Researcher: This site on a bacterial endonuclease sets a tryptophan and a methionine among charged and polar side chains, so a binder has to cover a greasy patch while satisfying its polar rim.

The target sequence is: MNWSVYIILCSDDSLYTGITTDVPRRFTQHANRQGAKYFRGRHPKQLLYVEHNHNRSSASRRESMIKKLSRMEKWQLIQSGATQPASDSEKLPQDGEKNDF

The starting minibinder, 71 residues long, is: SEEEEEEFLSQLIPLLQMLIRLAVNLVRQEVEELRRRGRLSRRSRRRIIRRYFRRIIRILREMIEEGRENQ

In silico complex, binder last:
Amino acid sequence: MNWSVYIILCSDDSLYTGITTDVPRRFTQHANRQGAKYFRGRHPKQLLYVEHNHNRSSASRRESMIKKLSRMEKWQLIQSGATQPASDSEKLPQDGEKNDF
Amino acid sequence: SEEEEEEFLSQLIPLLQMLIRLAVNLVRQEVEELRRRGRLSRRSRRRIIRRYFRRIIRILREMIEEGRENQ
């Protein structure tokens, strides 16, 4: 089974780290308060980071490593894995070009 | 210590750029949602933008405070 490590931006601007075999399903579980207790007082806002292609053991070790990082180091990790913020800007809402009508 | 502060601050610049890009994307999503619902106005757009700016400032402040605690 293919495991993923992920980081979620929460409603209080905290960063939650977890592992799962199905990121969309786990995100929905957290949003419906059917996941981690961490989300009893806060909501998941945005999935910021995913590392695919782990096994359970490597995902668990990576999760532990990420949880020990400082806030700045976590944002740096998100930045390196989410090199796509610039690409998202370039692909998503192209004014004029997306104006189909 | 002065070198450490300069290195820390230089690392913050690209993080700020990323946070701004993230905020722009989230603002666009929320503005488009209001447009779909017929609720978009200059006031509601300003409120959304202001909220995300406060979020960025809070995130940066927490990084800076954490850096001081790790002296």

How do they meet?

Modeller: The binder's first helix lies across target M72, W75 and Q79, and its second runs past target D13, W75 and R71. Every structure and outcome here comes from comparing computed models of the complex, with nothing measured. Each trial changes positions in the current lead, the best binder so far, and only improvements are carried forward.

Researcher: Take R to M at position 21 and L to A at position 22. Binder R21 has no steady partner, while L22 rests against target L48 and W75.

Modeller: The pair is predicted to weaken binding greatly, and the binder cannot be placed reliably. Alanine probably leaves a hydrophobic gap, though the other change may contribute.

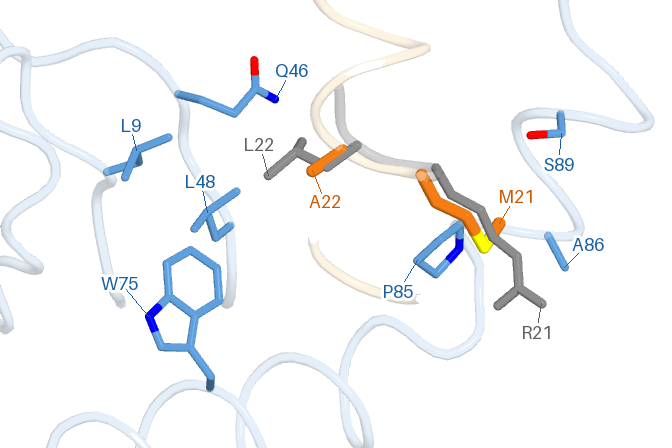
R to M at position 21 and L to A at position 22, overlaid on the earlier pose, with old side chains gray, new ones orange and target residues, including L48 and W75, blue. Only one of the repeated predictions is pictured each time, with dashes for its possible hydrogen bonds; the text goes by what most predictions agree on, which may be fewer bonds.

Researcher: What about F to L at position 53, a second-helix residue with no lasting target contact?

Modeller: It is predicted to be harmless, but brings no gain and is dropped. Leucine finds no partner either, although binder R55 adds a hydrogen bond to the backbone of target C10.

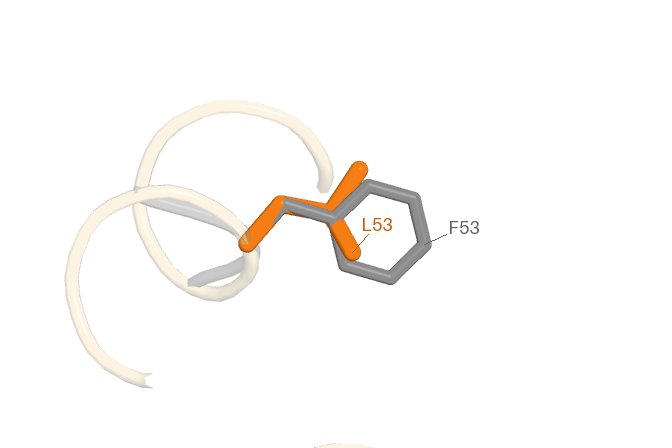
F to L at position 53, with the old binder overlaid on the new pose and no target residue nearby.

Researcher: Next come E to S at position 4, P to T at position 14 and I to Q at position 59. Binder E4 lacks a partner, P14 grazes target Q79, and I59 lies against target D13 and W75.

Modeller: This variant is less likely to bind, by the model. Binder T14 meets target Q79 and Q59 hydrogen-bonds to target W75, but the pose shifts and binder Q11 and L12 lose target M72. Position 59 may prefer a nonpolar side chain, although replacing proline could also reshape the first helix.

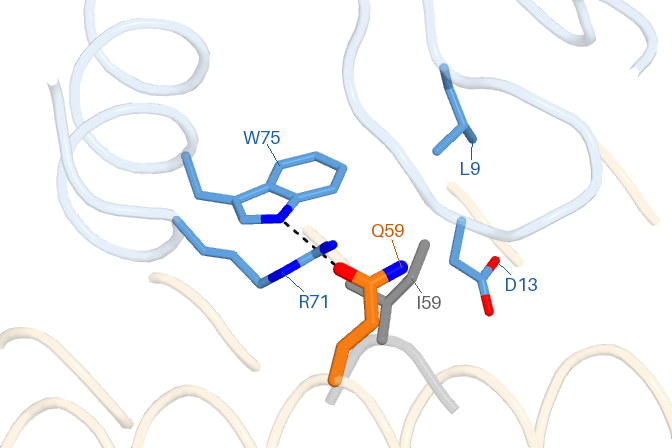
I to Q at position 59, beside target D13, R71 and W75.

Researcher: And M to L at position 18 with I to V at position 56? Binder M18 touches target W75, I78 and Q79, while I56 makes no steady contact.

Modeller: Predicted binding is about the same, so the current lead stays. Binder L18 reaches only target Q79, and V56 has no partner. Methionine's longer reach seems dispensable.

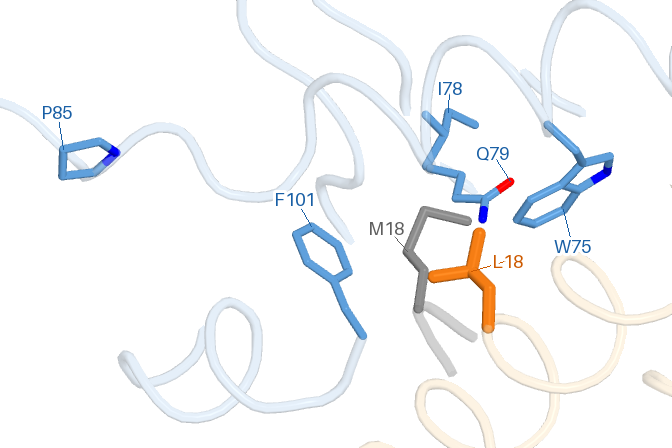
M to L at position 18, with target W75, I78 and Q79.

Researcher: Consider P to Y at position 14, R to Y at position 28 and E to T at position 66. Binder P14 brushes target Q79 and R28 has no partner. Binder E66 contacts target S70 and R71, hydrogen-bonding to the latter's backbone.

Modeller: Together they are predicted to be very harmful, leaving no dependable pose. Glutamate suits the exposed backbone amides at the start of a target helix, and threonine may not reach them, but the tyrosines could share the blame.

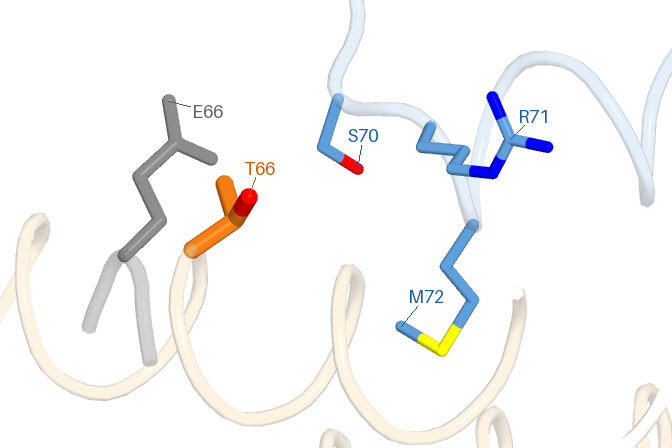
E to T at position 66, near target S70, R71 and M72.

Researcher: What of M to I at position 18 alone, replacing the methionine against target W75, I78 and Q79?

Modeller: It is predicted to weaken binding sharply, and no placement is trustworthy. Since leucine is tolerated, shape is the likely issue: isoleucine branches right beside the backbone and may crowd this spot.

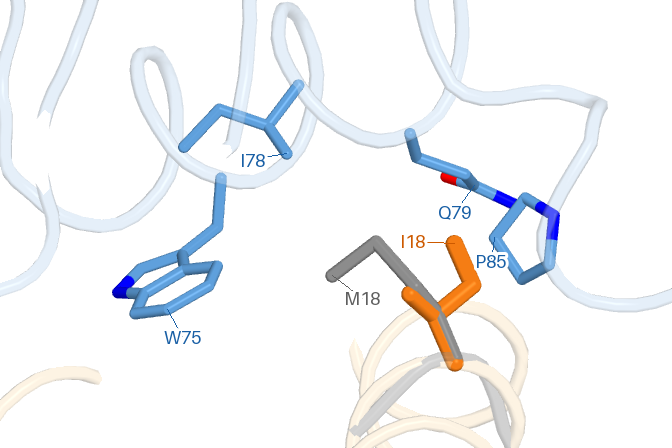
M to I at position 18, overlaid on the earlier pose by target W75, I78 and Q79.

Researcher: Now N to S at position 25, L to V at position 26 and M to Y at position 63. Binder N25 has no steady contact, L26 skims target Q46, and M63 nestles against target M72 and W75.

Modeller: The design is far less likely to bind, by the model, and its pose is uncertain. A rigid tyrosine may not fit where flexible methionine does, though that change is not isolated.

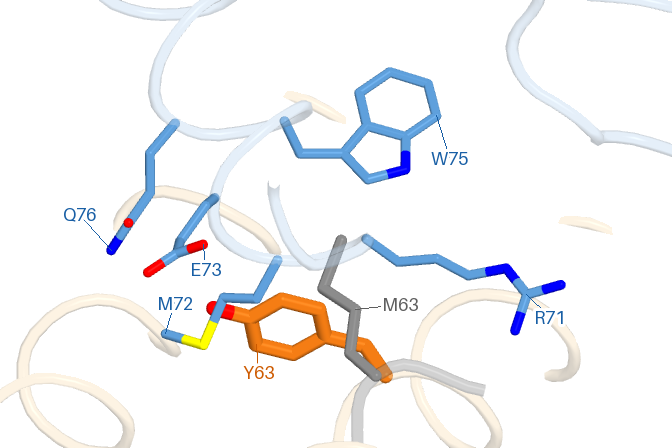
M to Y at position 63, overlaid on the earlier pose by target R71, M72 and W75.

Researcher: How does E to H at position 66 fare alone, given the glutamate's contacts with target S70 and R71?

Modeller: It is predicted to be harmful, and the binder has no reliable placement. Histidine probably cannot match the carboxylate's charge and hydrogen bonding at the start of that target helix.

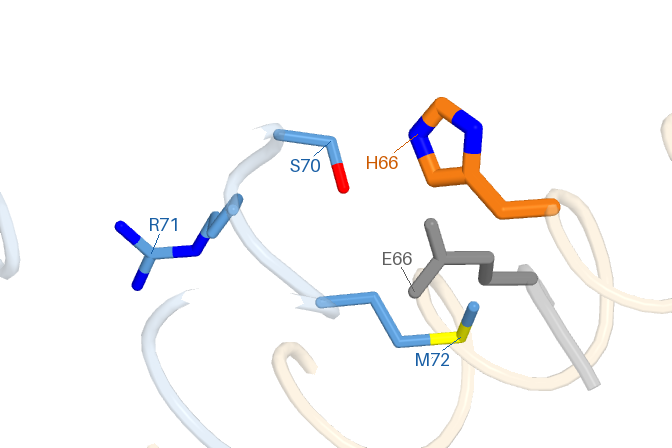
E to H at position 66, with target S70, R71 and M72.

Researcher: Take L to F at position 26 and R to E at position 55. Binder L26 grazes target Q46, while R55 forms a salt bridge with target D13 close to the positive target K45.

Modeller: These are predicted to weaken binding severely. No clear pose emerges, but an acid facing target D13 would plausibly turn attraction into repulsion. The phenylalanine's share is unknown.

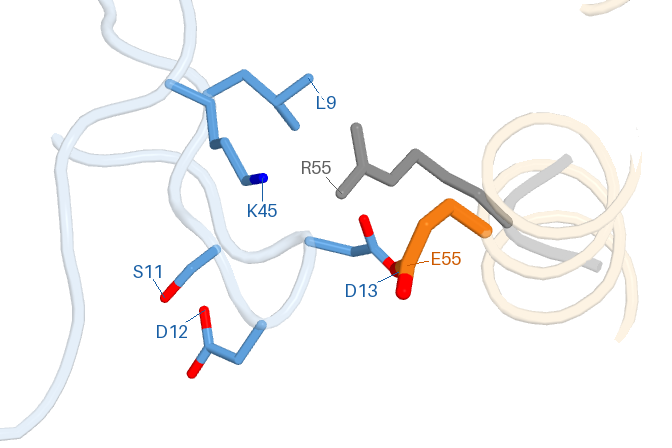
R to E at position 55, overlaid on the earlier pose by target D12, D13 and K45.

Researcher: What about Q to Y at position 11, R to S at position 28 and R to N at position 55? Binder Q11 touches target M72 and hydrogen-bonds to target Q76, R28 is unpartnered, and R55 pairs with target D13.

Modeller: The set is predicted to be very harmful, with no credible pose. Disturbing polar contacts on both helices may be responsible.

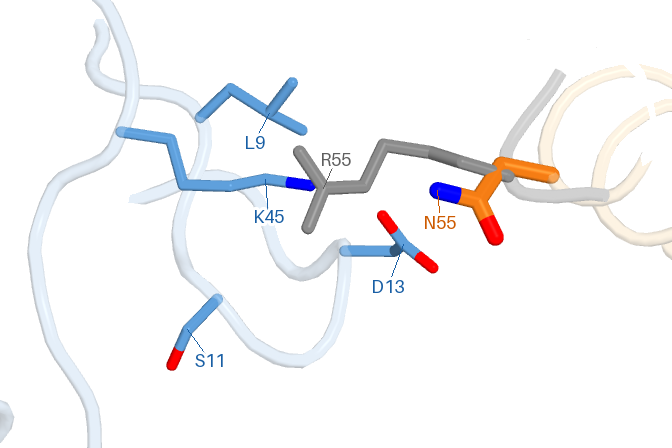
R to N at position 55, near target S11, D13 and K45.

Researcher: And R to K at position 55 alone, where arginine sits by target D13 and K45?

Modeller: It is predicted to strengthen binding, and this variant becomes the current lead. Lysine keeps the salt bridge to target D13 and adds a hydrogen bond to the backbone of target S11. Target K45 loses its like-charged neighbour and pairs with binder E30, so a better charge arrangement probably helps.

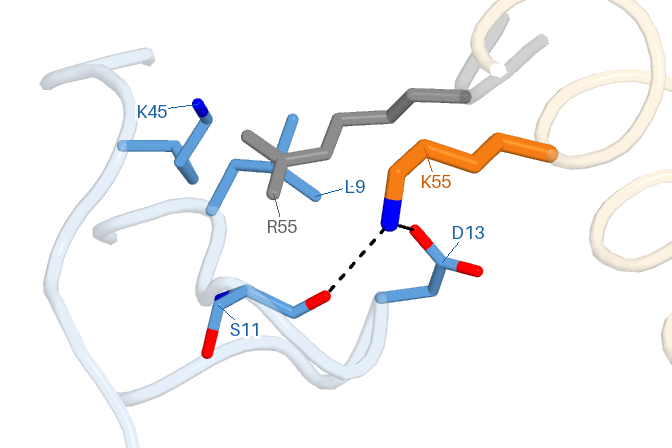
R to K at position 55, near target S11, D13 and K45.

Researcher: Next are Q to E at position 29 and G to Y at position 67. Binder Q29 lightly brushes target Q46 and Q94, and G67 has no partner.

Modeller: They are predicted to be harmless but no better, so they are not kept. Neither new side chain holds a target contact, which may be why.

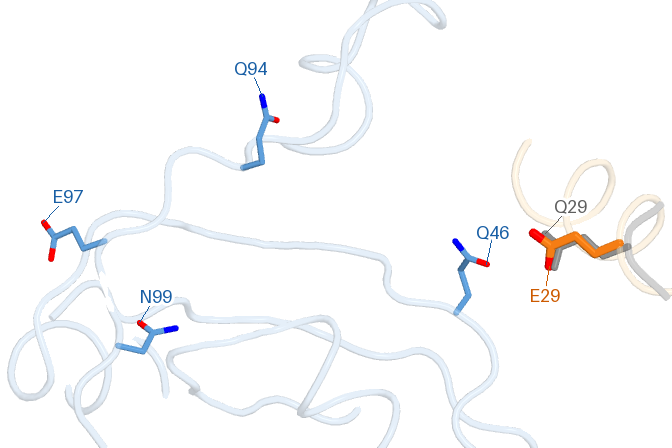
Q to E at position 29, with target Q46 and Q94.

Researcher: Consider Q to H at position 11, L to H at position 15 and E to Y at position 66. Binder Q11 meets target M72 and Q76, and L15 sits among target M72, W75, Q76 and Q79. Binder E66 now hydrogen-bonds to the backbone of target R71 and M72.

Modeller: This design is much less likely to bind, by the model, and cannot be positioned with confidence. Burying a polar histidine and removing the carboxylate are both plausible causes.

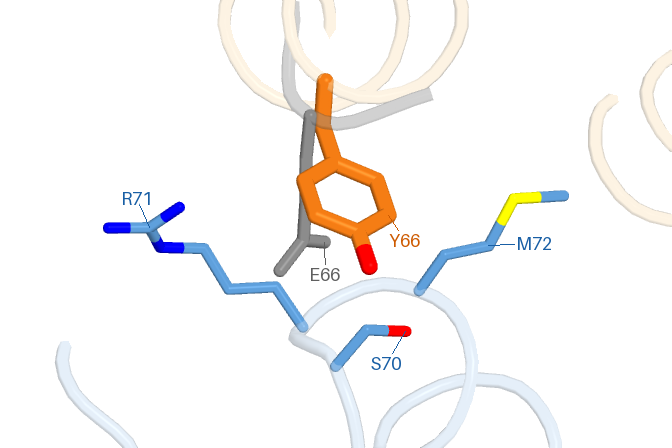
E to Y at position 66, overlaid on the earlier pose by target S70, R71 and M72.

Researcher: What of Y to Q at position 52, K to R at position 55 and G to Y at position 67? Binder Y52 just reaches target K45, K55 engages target S11 and D13, and G67 remains unpartnered.

Modeller: They are predicted to strengthen binding greatly, and all enter the current lead. Binder R55 bridges to target D13 and Q29 gains a hydrogen bond to target Q46, while binder Q52 and Y67 make no steady contact. The contacts do not explain so large a gain. Earlier trials at 55 and 67 point toward position 52, but only by inference.

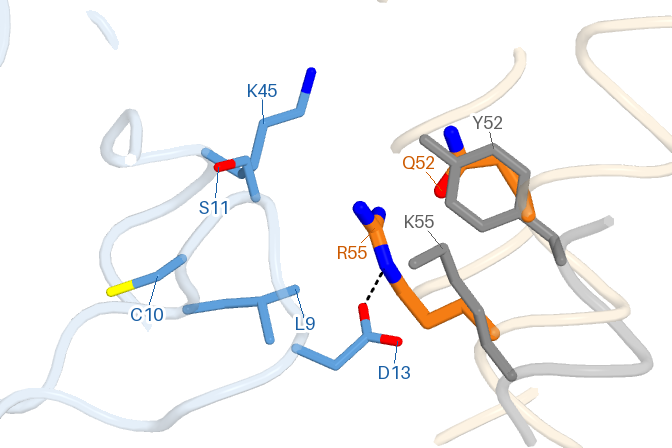
K to R at position 55 and Y to Q at position 52, with target S11, D13 and K45.

Researcher: Now L to M at position 15 and N to Q at position 25. Binder L15 contacts target M72, W75, Q76 and Q79, and N25 skims target Q46.

Modeller: The pair is predicted to be very harmful. Binder Q25 gains a hydrogen bond to target Q46, as does binder E66 to the backbone of target M72, yet positions 11 and 15 both lose contact with that methionine. The added bonds apparently cannot repay the lost packing.

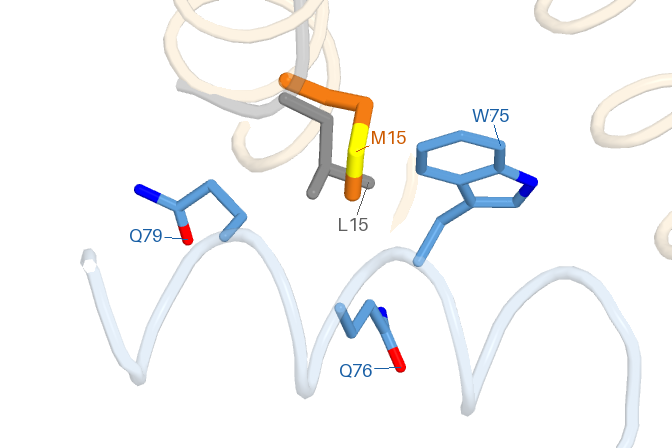
L to M at position 15, with the old binder overlaid on the new pose by target W75, Q76 and Q79.

Researcher: And M to I at position 18 with E to I at position 66? Binder M18 covers target W75, I78 and Q79, while E66 touches target S70 and holds target R71 by salt bridge and backbone hydrogen bond.

Modeller: They are predicted to weaken binding greatly, and the pose is unresolved. Both probably hurt: isoleucine at 18 fares badly alone, and at 66 its side chain can make neither polar bond.

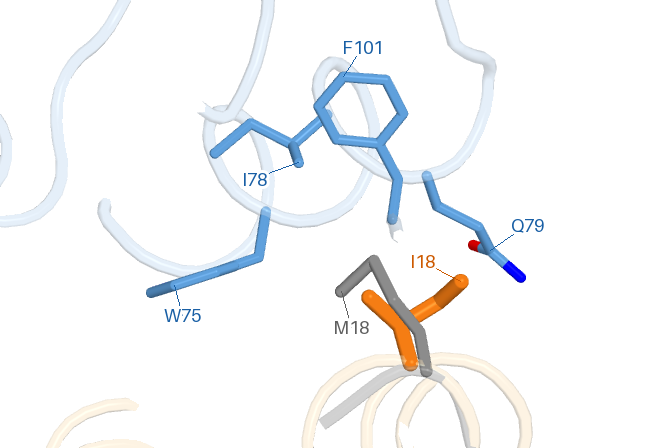
M to I at position 18, overlaid on the earlier pose by target W75, I78, Q79 and F101.

Researcher: Take M to L at position 18 and R to H at position 55. Binder M18 again lies on target W75, I78 and Q79, and R55 pairs with target D13.

Modeller: The combination is predicted to be helpful and joins the current lead. Binder L18 touches target Q79, which gains a hydrogen bond to the backbone of binder P14. Binder H55 hydrogen-bonds to target D13, and binder R58 and I59 settle against that aspartate, although binder E30 loses its bridge to target K45. A shorter side chain at 55 may let the second helix sit closer, but neither change is isolated.

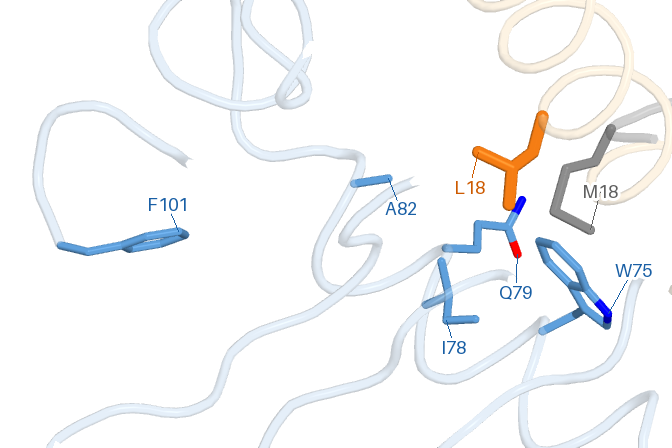
M to L at position 18, with target W75, I78, Q79 and A82.

Researcher: What about L to T at position 19 and R to G at position 58? Binder L19 leans on target W75, and R58 on target D13.

Modeller: The variant is far less likely to bind, by the model, with no dependable placement. Threonine probably covers the tryptophan poorly, while glycine removes a contacting side chain and may loosen the helix.

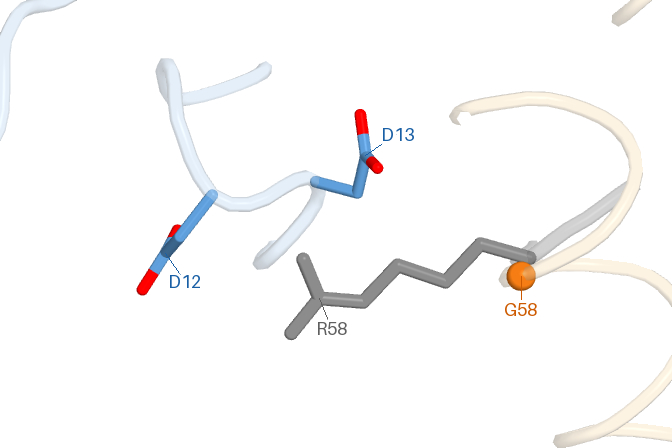
R to G at position 58, overlaid on the earlier pose by target D12 and D13.

Researcher: Which design comes out best overall?

Modeller: It carries M to L at position 18, Y to Q at position 52, R to H at position 55 and G to Y at position 67. Its interface is confidently modelled, and it is far more likely to bind than the starting design, by the model.

Its sequence is: SEEEEEEFLSQLIPLLQLLIRLAVNLVRQEVEELRRRGRLSRRSRRRIIRRQFRHIIRILREMIEEYRENQ

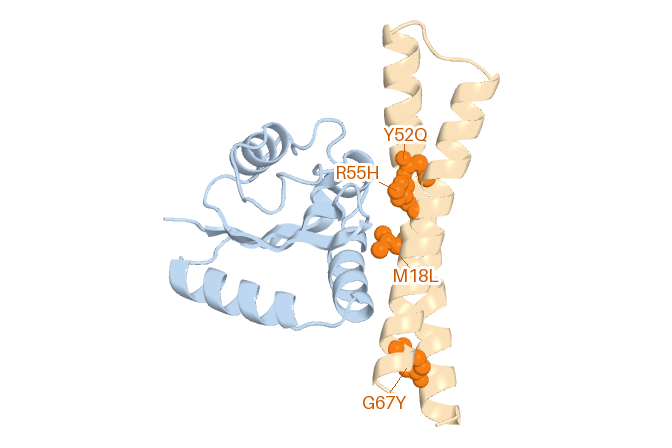
The whole final complex, with the target pale blue, the binder pale orange and side chains that differ from the start as orange spheres.

Researcher: So what does this target want from a binder?

Modeller: The predictions favor a nonpolar face over target M72 and W75, built from binder F8, L12, L15, L19, L22, I59 and M63, with leucine or methionine at position 18. Around it, they favor glutamate at 66 for the charge and backbone of target R71, and a hydrogen-bond donor at 55 for target D13: histidine, lysine or arginine, depending on the other changes. Binder Q11 and Q29 add hydrogen bonds to target Q76 and Q46.

They argue most directly against isoleucine at 18 and histidine at 66. Less certainly, since those changes come in groups, they disfavor glutamate or asparagine at 55, glycine at 58, and smaller, bulkier or more polar residues in the nonpolar face. They also disfavor gaining a hydrogen bond at the cost of packing against target M72.